# Editing a minibinder against a phosphotyrosine protein phosphatase

The target was a phosphotyrosine protein phosphatase from Pseudomonadota.

Target sequence: MKRVLFVCSQNKLRSPTAEQVFSTWPGVEADSAGTNHDAENPLTGELVEWAQIIFVMERTHRNKLSKRFKRHLKARVICLNIPDDYTFMDPALIVLLKARVGPHLI

Starting binder sequence: GIEDLTGDELEELLASMDPEERERLRLERKGFRQKRMERGLTELEKEVARAVKKEGSPEARERLLMEIAQQKFGDNPAMFEAFIRKVRALMQ

Predicted complex (target, then binder):
């Protein structure tokens, strides 16, 4: 199993969609979190250490991850450049996620 | 409860745990988030059923249901069909 973490700000729309989509992929254990302290699942050092690969939606998420969790961060971090323009399970978001995340999971 | 901790509260709790306890907490919290998401979708289905039932004829009800389903889930065939099925069941 590859432990995969998806990160956005609030953990309400983009990262939960990614978690839902890729949890059905063979060999993938997915979770998601938000960089904001009041996110649905707030990002922690322990969760960063749990991940073998981390996908962030925007560069601001990468910057926060690198600053706050530098000593926990051993995983590769990939920035997807997916803006906050989508609702939960938005088909356009799912297409982008499959295109930009999929190559890193095969 | 454990499902609603802020980042600072969660970090404080995790500091007292070994790796096995942390993994159990992660999975338990993930389960709560999944159930909350499912309940949110259920509440939407109930809200739409109530709105559609206000239409005076079965034909008008069906038309409104299809319009709402198309607006919310038109690009996701599986969610579109599931939404329609669940709202129809609630209207009986």
């Amino acid at each position: 199993m590859k432990r995969v973490l998806f990160v956005c700000s609030q953990n309400k729309l983009r990262s939960p969609t990614a978690e839902q989509v890729f949890s059905t992929w063979p060999g993938v254990e997915a979770d998601s979190a938000g960089t904001n302290h009041d996110a649905e699942n707030p990002l922690t050092g322990e969760l960063v250490e749990w991940a073998q690969i981390i996908f962030v939606m925007e560069r601001t998420h990468r910057n926060k991850l690198s600053k706050r969790f530098k000593r926990h961060l051993k995983a590769r971090v990939i920035c997807l450049n997916i803006p906050d323009d989508y609702t939960f399970m938005d088909p356009a978001l799912i297409v982008l996620l499959k295109a930009r995340v999929g190559p890193h999971l095969i | 409860g454990i499902e609603d901790l802020t980042g600072d509260e969660l970090e404080e709790l995790l500091a007292s745990m070994d790796p096995e306890e942390r993994e159990r907490l992660r999975l338990e919290r993930k389960g709560f988030r999944q159930k909350r998401m499912e309940r949110g979708l259920t509440e939407l289905e109930k809200e739409v059923a109530r709105a559609v039932k206000k239409e005076g004829s079965p034909e008008a009800r069906e038309r409104l249901l299809m319009e709402i389903a198309q607006q919310k889930f038109g690009d996701n065939p599986a969610m579109f069909e599931a939404f329609i099925r669940k709202v129809r069941a609630l209207m009986q």

All structures and binding outcomes here were predicted from computer models of the complex, not measured.

## 1. Leucine 10 to phenylalanine

Changing leucine 10 to phenylalanine in binder helix 1 was predicted to be severely damaging relative to the starting design, the initial reference. Leu10 had rested against target Thr44. The larger ring may not have fitted, but the variant could not be placed reliably on the target.

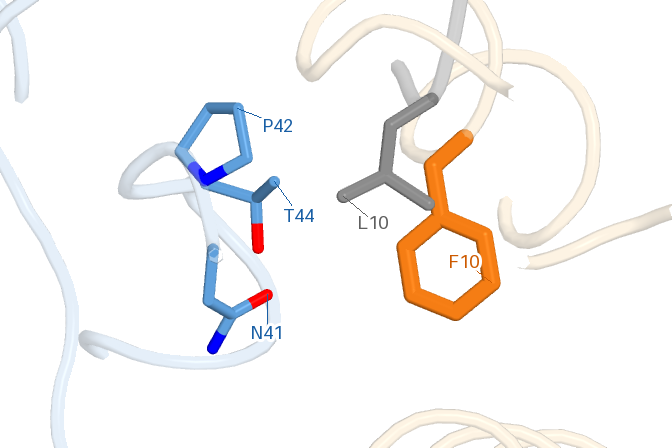
Leucine 10 to phenylalanine, with the old side chain gray, the new one orange and target Asn41, Pro42 and Thr44 blue. In every panel, a dashed line is a polar contact in that particular model; a bond that most other predictions lack is treated as absent in the text.

## 2. Leucine 14 to glutamate

Leucine 14 to glutamate, also in helix 1, was predicted to be tolerated, with no clear change. Glutamate kept leucine's packing against target Thr44 and Glu46 and added a hydrogen bond to Thr44. Bringing two negative charges together may have offset that bond. The edit was not kept.

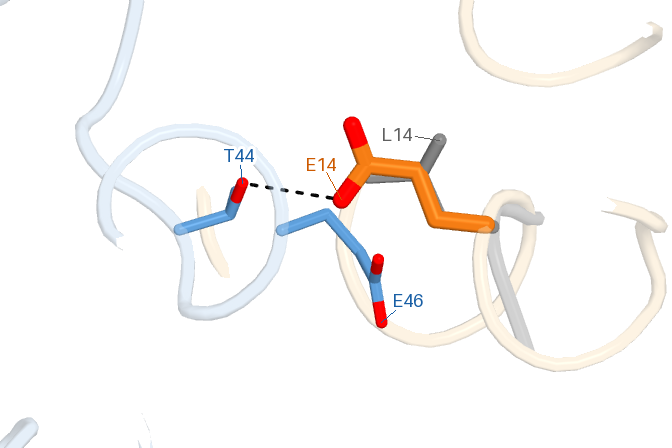
Leucine 14 to glutamate beside target Thr44 and Glu46.

## 3. Leucine 27 to phenylalanine

In helix 2, leucine 27 to phenylalanine was predicted to be damaging and was dropped. Both side chains only grazed target Glu29, but the neighboring binder Arg26 lost its packing against target Leu47, suggesting an indirect cost of the added bulk.

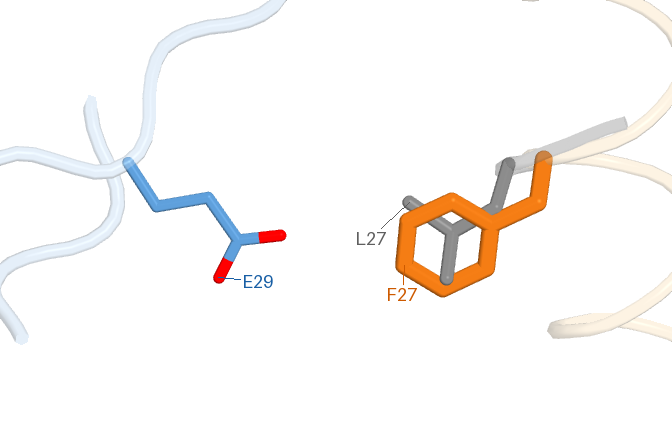
Leucine 27 to phenylalanine near target Glu29.

## 4. Glycine 7 to isoleucine and glycine 40 to arginine

Together, glycine 7 to isoleucine and glycine 40 to arginine were predicted to be advantageous, and this variant became the reference. In helix 1, Gly7's backbone hydrogen bond with target His37 gave way to isoleucine packing against the rings of target His37 and Pro42. In helix 2, where Gly40 had made no lasting contact, the long arginine hydrogen-bonded to the backbone of target Lys12 and lay against target Phe88.

Elsewhere, binder Lys72 gained a hydrogen bond to the backbone of target Met89 and binder Asn76 met target Thr24, while binder Glu11 left target Thr44. This variant alone could not apportion credit between the edits.

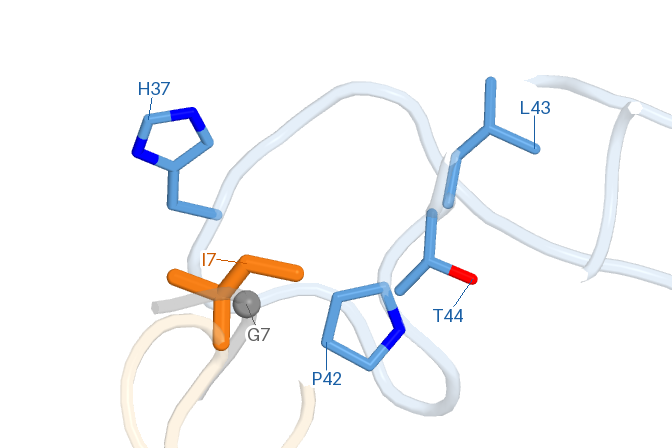
Glycine 7 to isoleucine with target His37, Pro42, Leu43 and Thr44.

## 5. Arginine 29 to asparagine

The helix 2 edit arginine 29 to asparagine was predicted to be highly damaging and was discarded. Both residues hydrogen-bonded to target Asn41. However, binder Arg22 lost its salt bridge to target Glu46, while binder Arg33 gained one to target Glu19. Reaching Asn41 with a shorter, neutral side chain may have shifted the helix.

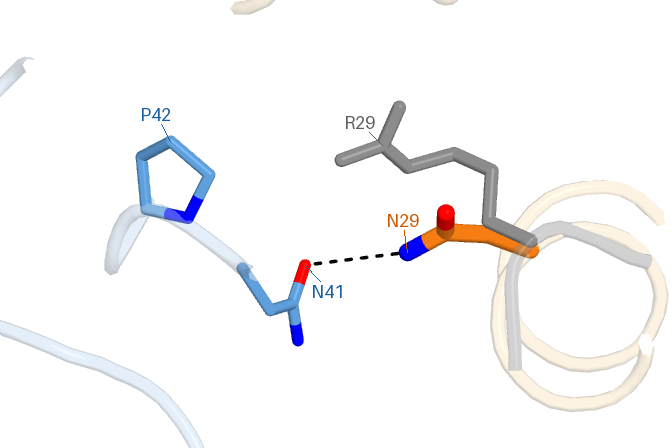
Arginine 29 to asparagine beside target Asn41 and Pro42.

## 6. Lysine 46 to glutamate and lysine 72 to alanine

Pairing lysine 46 to glutamate with lysine 72 to alanine was predicted to be tolerated but neutral, so neither was retained. Binder position 46, in helix 2, had no stable target contact either way. In helix 3, Lys72's hydrogen bond to the backbone of target Met89 was replaced by one from Ala72's backbone to target Lys98. New contacts, including binder Leu44 against target Met89, may have helped compensate.

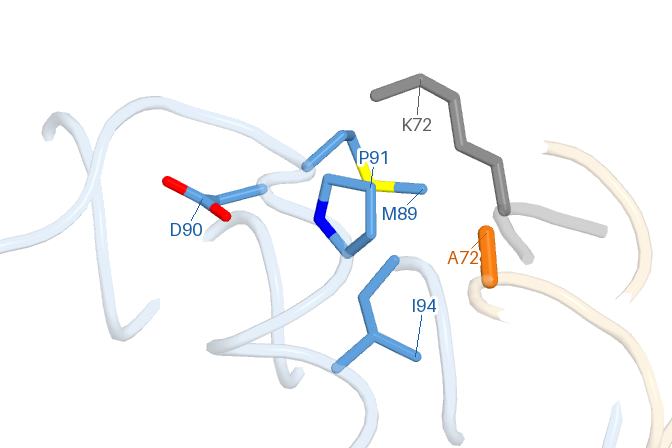
Lysine 72 to alanine with target Met89, Asp90, Pro91 and Ile94.

## 7. Leucine 41 to glutamine

A damaging effect was predicted for leucine 41 to glutamine, leaving the reference unchanged. Leu41, in helix 2, had leaned on target Phe88, whereas the polar glutamine found no steady partner. Binder Arg40 also lost both its contacts, and binder Arg22 its salt bridge. A hydrophobic side chain here probably helped seat the helix.

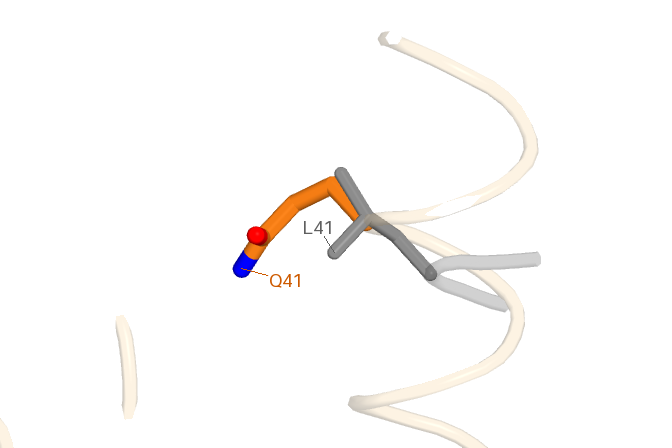
Leucine 41 to glutamine, with the old binder overlaid on the new pose and no target residue near enough to draw.

## 8. Leucine 10 to phenylalanine

Tried on the reference carrying Ile7 and Arg40, leucine 10 to phenylalanine was again predicted to be severely damaging and was dropped. This time the ring lay against target Thr44, as leucine had. The contacts did not explain the penalty, although seeing it in two backgrounds suggested that the site suited the smaller, aliphatic residue.

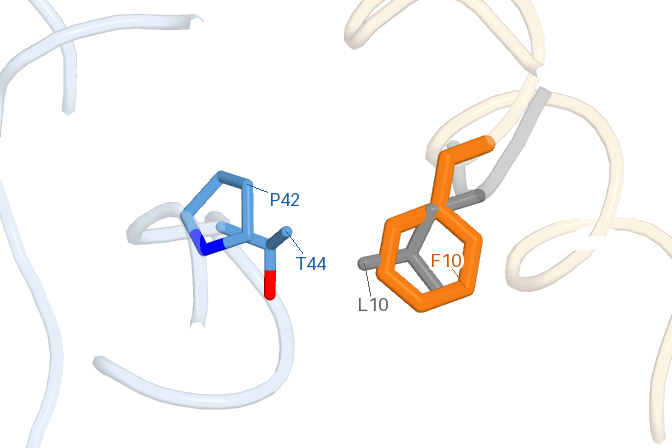
Leucine 10 to phenylalanine near target Pro42 and Thr44.

## 9. Methionine 79 to arginine

Methionine 79 to arginine, in helix 4, was predicted to be advantageous and entered the reference. Met79 had packed against target Gln20, which arginine merely brushed, so direct contacts did not account for the gain. A charged residue might simply have suited the edge of the interface.

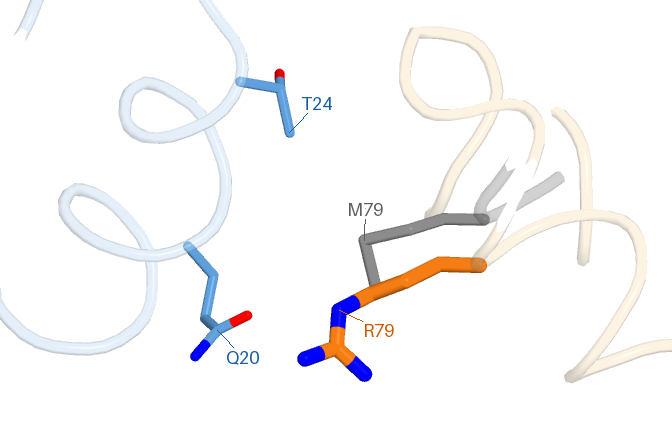
Methionine 79 to arginine near target Gln20 and Thr24.

## 10. Arginine 22 to proline

Arginine 22 to proline was predicted to be severely damaging and was rejected. Arg22, in helix 2, had both packed against target Glu46 and formed a salt bridge with it, but the variant yielded no trustworthy binding arrangement. Proline lacks a charge and a backbone amide hydrogen, so it probably removed the pairing and disturbed the helix too.

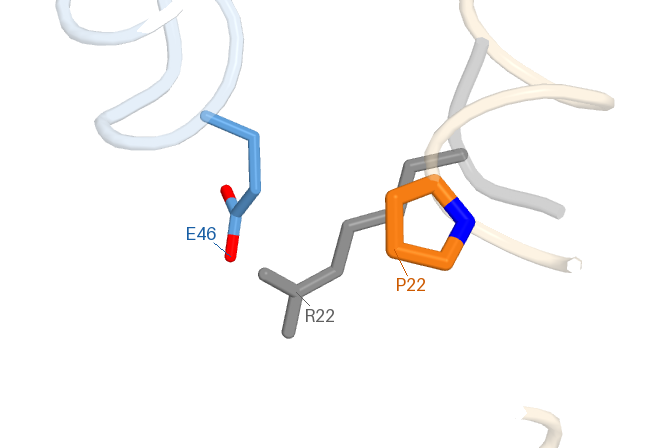
Arginine 22 to proline near target Glu46, with the variant overlaid on the earlier pose.

## 11. Arginine 26 to histidine and glutamine 71 to phenylalanine

The variant combining arginine 26 to histidine with glutamine 71 to phenylalanine was predicted to be highly damaging and was set aside. In helix 2, Arg26 had formed salt bridges with target Glu29 and Asp31 while lying against target Leu47 and Trp50. The shorter, mostly neutral histidine engaged only target Glu46, which lost its salt bridge to binder Arg22. In helix 3, either residue at position 71 touched target Pro91. Losing Arg26 therefore seemed the likelier cause, though the edits were not separated.

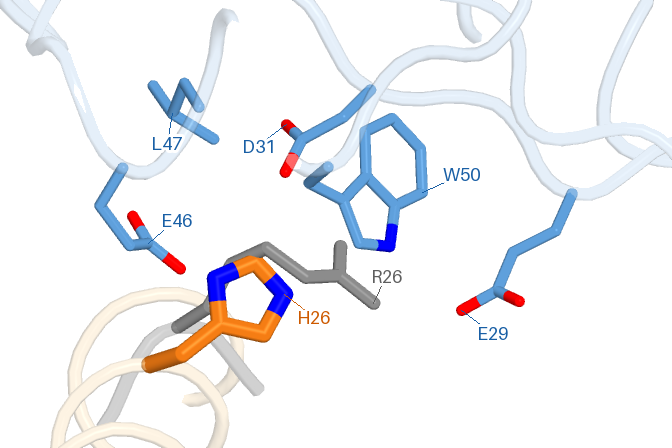
Arginine 26 to histidine with target Glu29, Asp31, Glu46, Leu47 and Trp50.

## 12. Arginine 40 to leucine

For arginine 40 to leucine, the predicted effect was strongly damaging, so arginine stayed. Leucine still met target Phe88 and also reached target Pro16, but could not hydrogen-bond to the backbone of target Lys12. Binder Arg22 lost its salt bridge as well. Extra hydrophobic contact apparently could not replace arginine's polar tip.

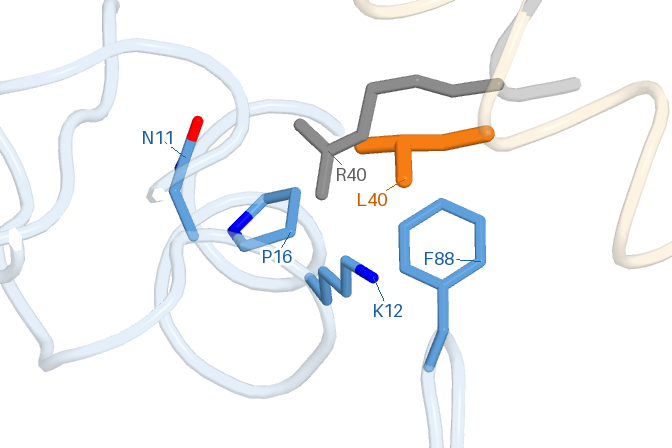
Arginine 40 to leucine with target Asn11, Lys12, Pro16 and Phe88, the old binder overlaid on the new pose.

## 13. Leucine 65 to phenylalanine and arginine 79 to glutamine

Leucine 65 to phenylalanine and arginine 79 to glutamine were jointly predicted to be damaging, and neither was kept. Position 65, in helix 3, made no persistent target contact before or after. Gln79 skimmed target Gln20, as arginine had, and also target Thr24. The contacts left the decline unexplained; lost charge or crowding within the binder could have contributed.

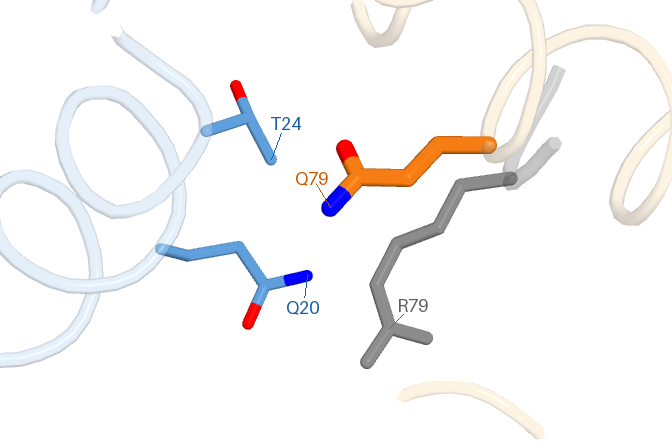
Arginine 79 to glutamine near target Gln20 and Thr24.

## 14. Arginine 33 to leucine

Back in helix 2, arginine 33 to leucine was predicted to be severely damaging and was discarded. Arg33 had formed a salt bridge with target Asp31 and packed against target Glu40 and Asn41; leucine retained only Asn41. Binder Arg40 gained a salt bridge to target Glu40, but binder Arg22 lost its own to target Glu46. This acidic patch appeared to favor a long, positive side chain.

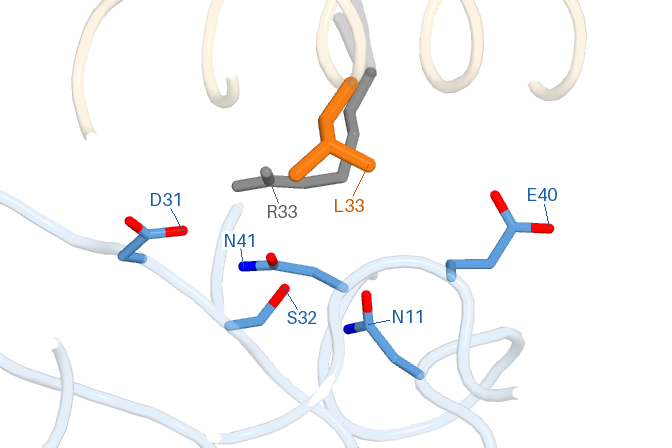
Arginine 33 to leucine with target Asp31, Glu40 and Asn41.

## 15. Leucine 41 to phenylalanine

An advantageous effect was predicted for leucine 41 to phenylalanine, which joined the reference. The ring preserved leucine's contact with target Phe88 and extended to target Gln20. Taken with the glutamine variant, this suggested that the position favored a hydrophobic residue and had room for a larger one.

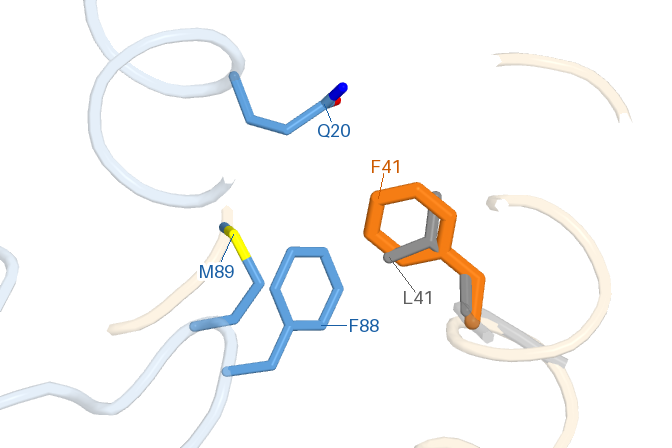
Leucine 41 to phenylalanine with target Gln20, Phe88 and Met89.

## 16. Arginine 79 to leucine

Changing arginine 79 to leucine was predicted to be highly damaging, and the reference stood. Both residues only grazed target Gln20, so the local contacts offered no explanation. Still, arginine had now outperformed methionine and leucine in single edits, consistent with a preference for positive charge over a nonpolar side chain.

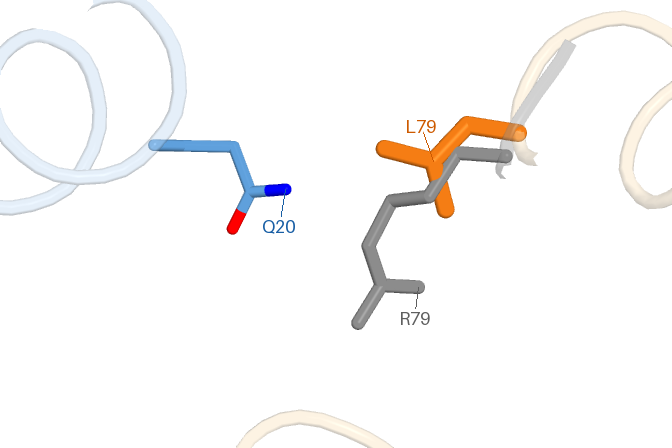
Arginine 79 to leucine near target Gln20.

## 17. Isoleucine 7 to glycine

Reverting isoleucine 7 to glycine was predicted to be damaging, so isoleucine remained. The backbone hydrogen bond with target His37 returned, but packing against target His37 and Pro42 disappeared, as did binder Lys30's salt bridge to target Glu19. This isolated a benefit of Ile7, plausibly from its packing or from a steadier helix 1.

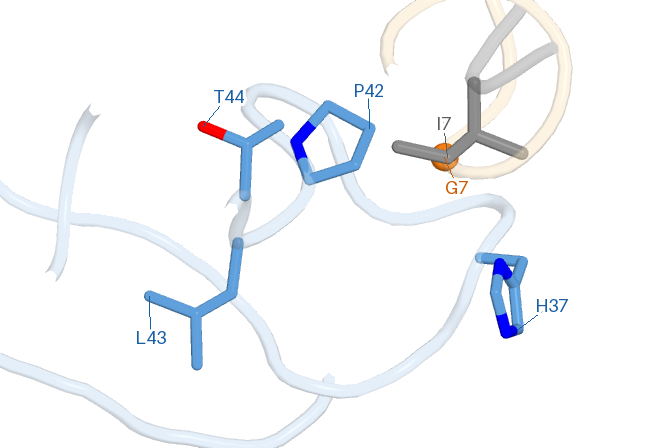
Isoleucine 7 to glycine with target His37, Pro42, Leu43 and Thr44.

## 18. Lysine 72 to leucine

Lysine 72 to leucine was predicted to be tolerated, making little difference, and was not adopted. This helix 3 position traded a hydrogen bond to the backbone of target Met89 for packing against the same residue. As with the alanine variant, lysine's bond seemed replaceable.

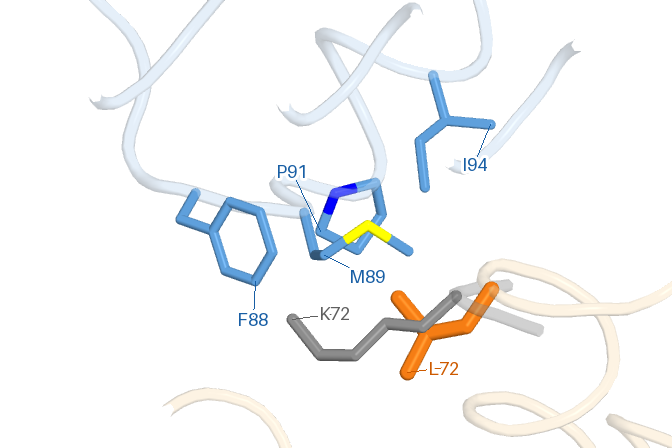
Lysine 72 to leucine with target Phe88, Met89, Pro91 and Ile94.

## The final design and what the predictions favored

Variant 15 was the best overall and was predicted to bind far better than the starting design. It carried glycine 7 to isoleucine, glycine 40 to arginine, leucine 41 to phenylalanine and methionine 79 to arginine.

Final binder sequence: GIEDLTIDELEELLASMDPEERERLRLERKGFRQKRMERRFTELEKEVARAVKKEGSPEARERLLMEIAQQKFGDNPARFEAFIRKVRALMQ

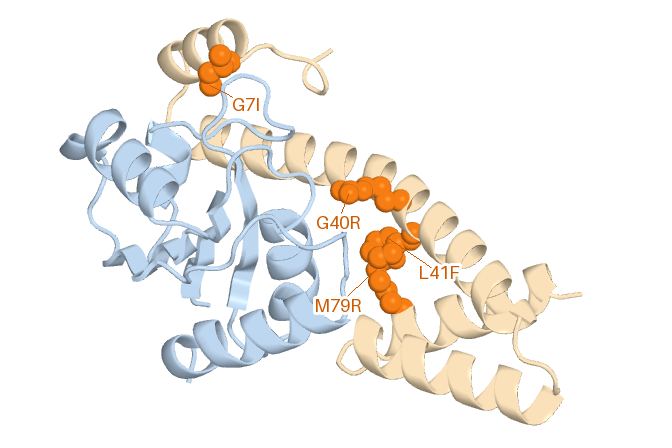
The final complex, with the target pale blue, the binder pale orange and side chains that differ from the start as orange spheres.

Above all, the predictions favored long, positive side chains along binder helix 2. Arg22, Arg26 and Arg33 paired with the target's acidic Glu46, Glu29 and Asp31, while binder Arg29 and Arg40 donated hydrogen bonds to target Asn41 and the backbone of target Lys12. Binder Lys30 and Arg36 added salt bridges but were never edited. Arg22's salt bridge vanished in several damaging variants edited elsewhere, making it worth checking after any change.

Around this charged core, the models favored hydrophobic residues sized to their sites: isoleucine at binder position 7 against target His37 and Pro42, leucine at 10 against target Thr44, and phenylalanine at 41 against target Gln20 and Phe88. Arginine was preferred at binder position 79 despite minimal contact, whereas positions 14 and 72 were permissive.

The predictions argued against replacing the binder's interface arginines, placing proline at 22 or phenylalanine at 10 or 27, and giving up packing with glycine at 7 or glutamine at 41.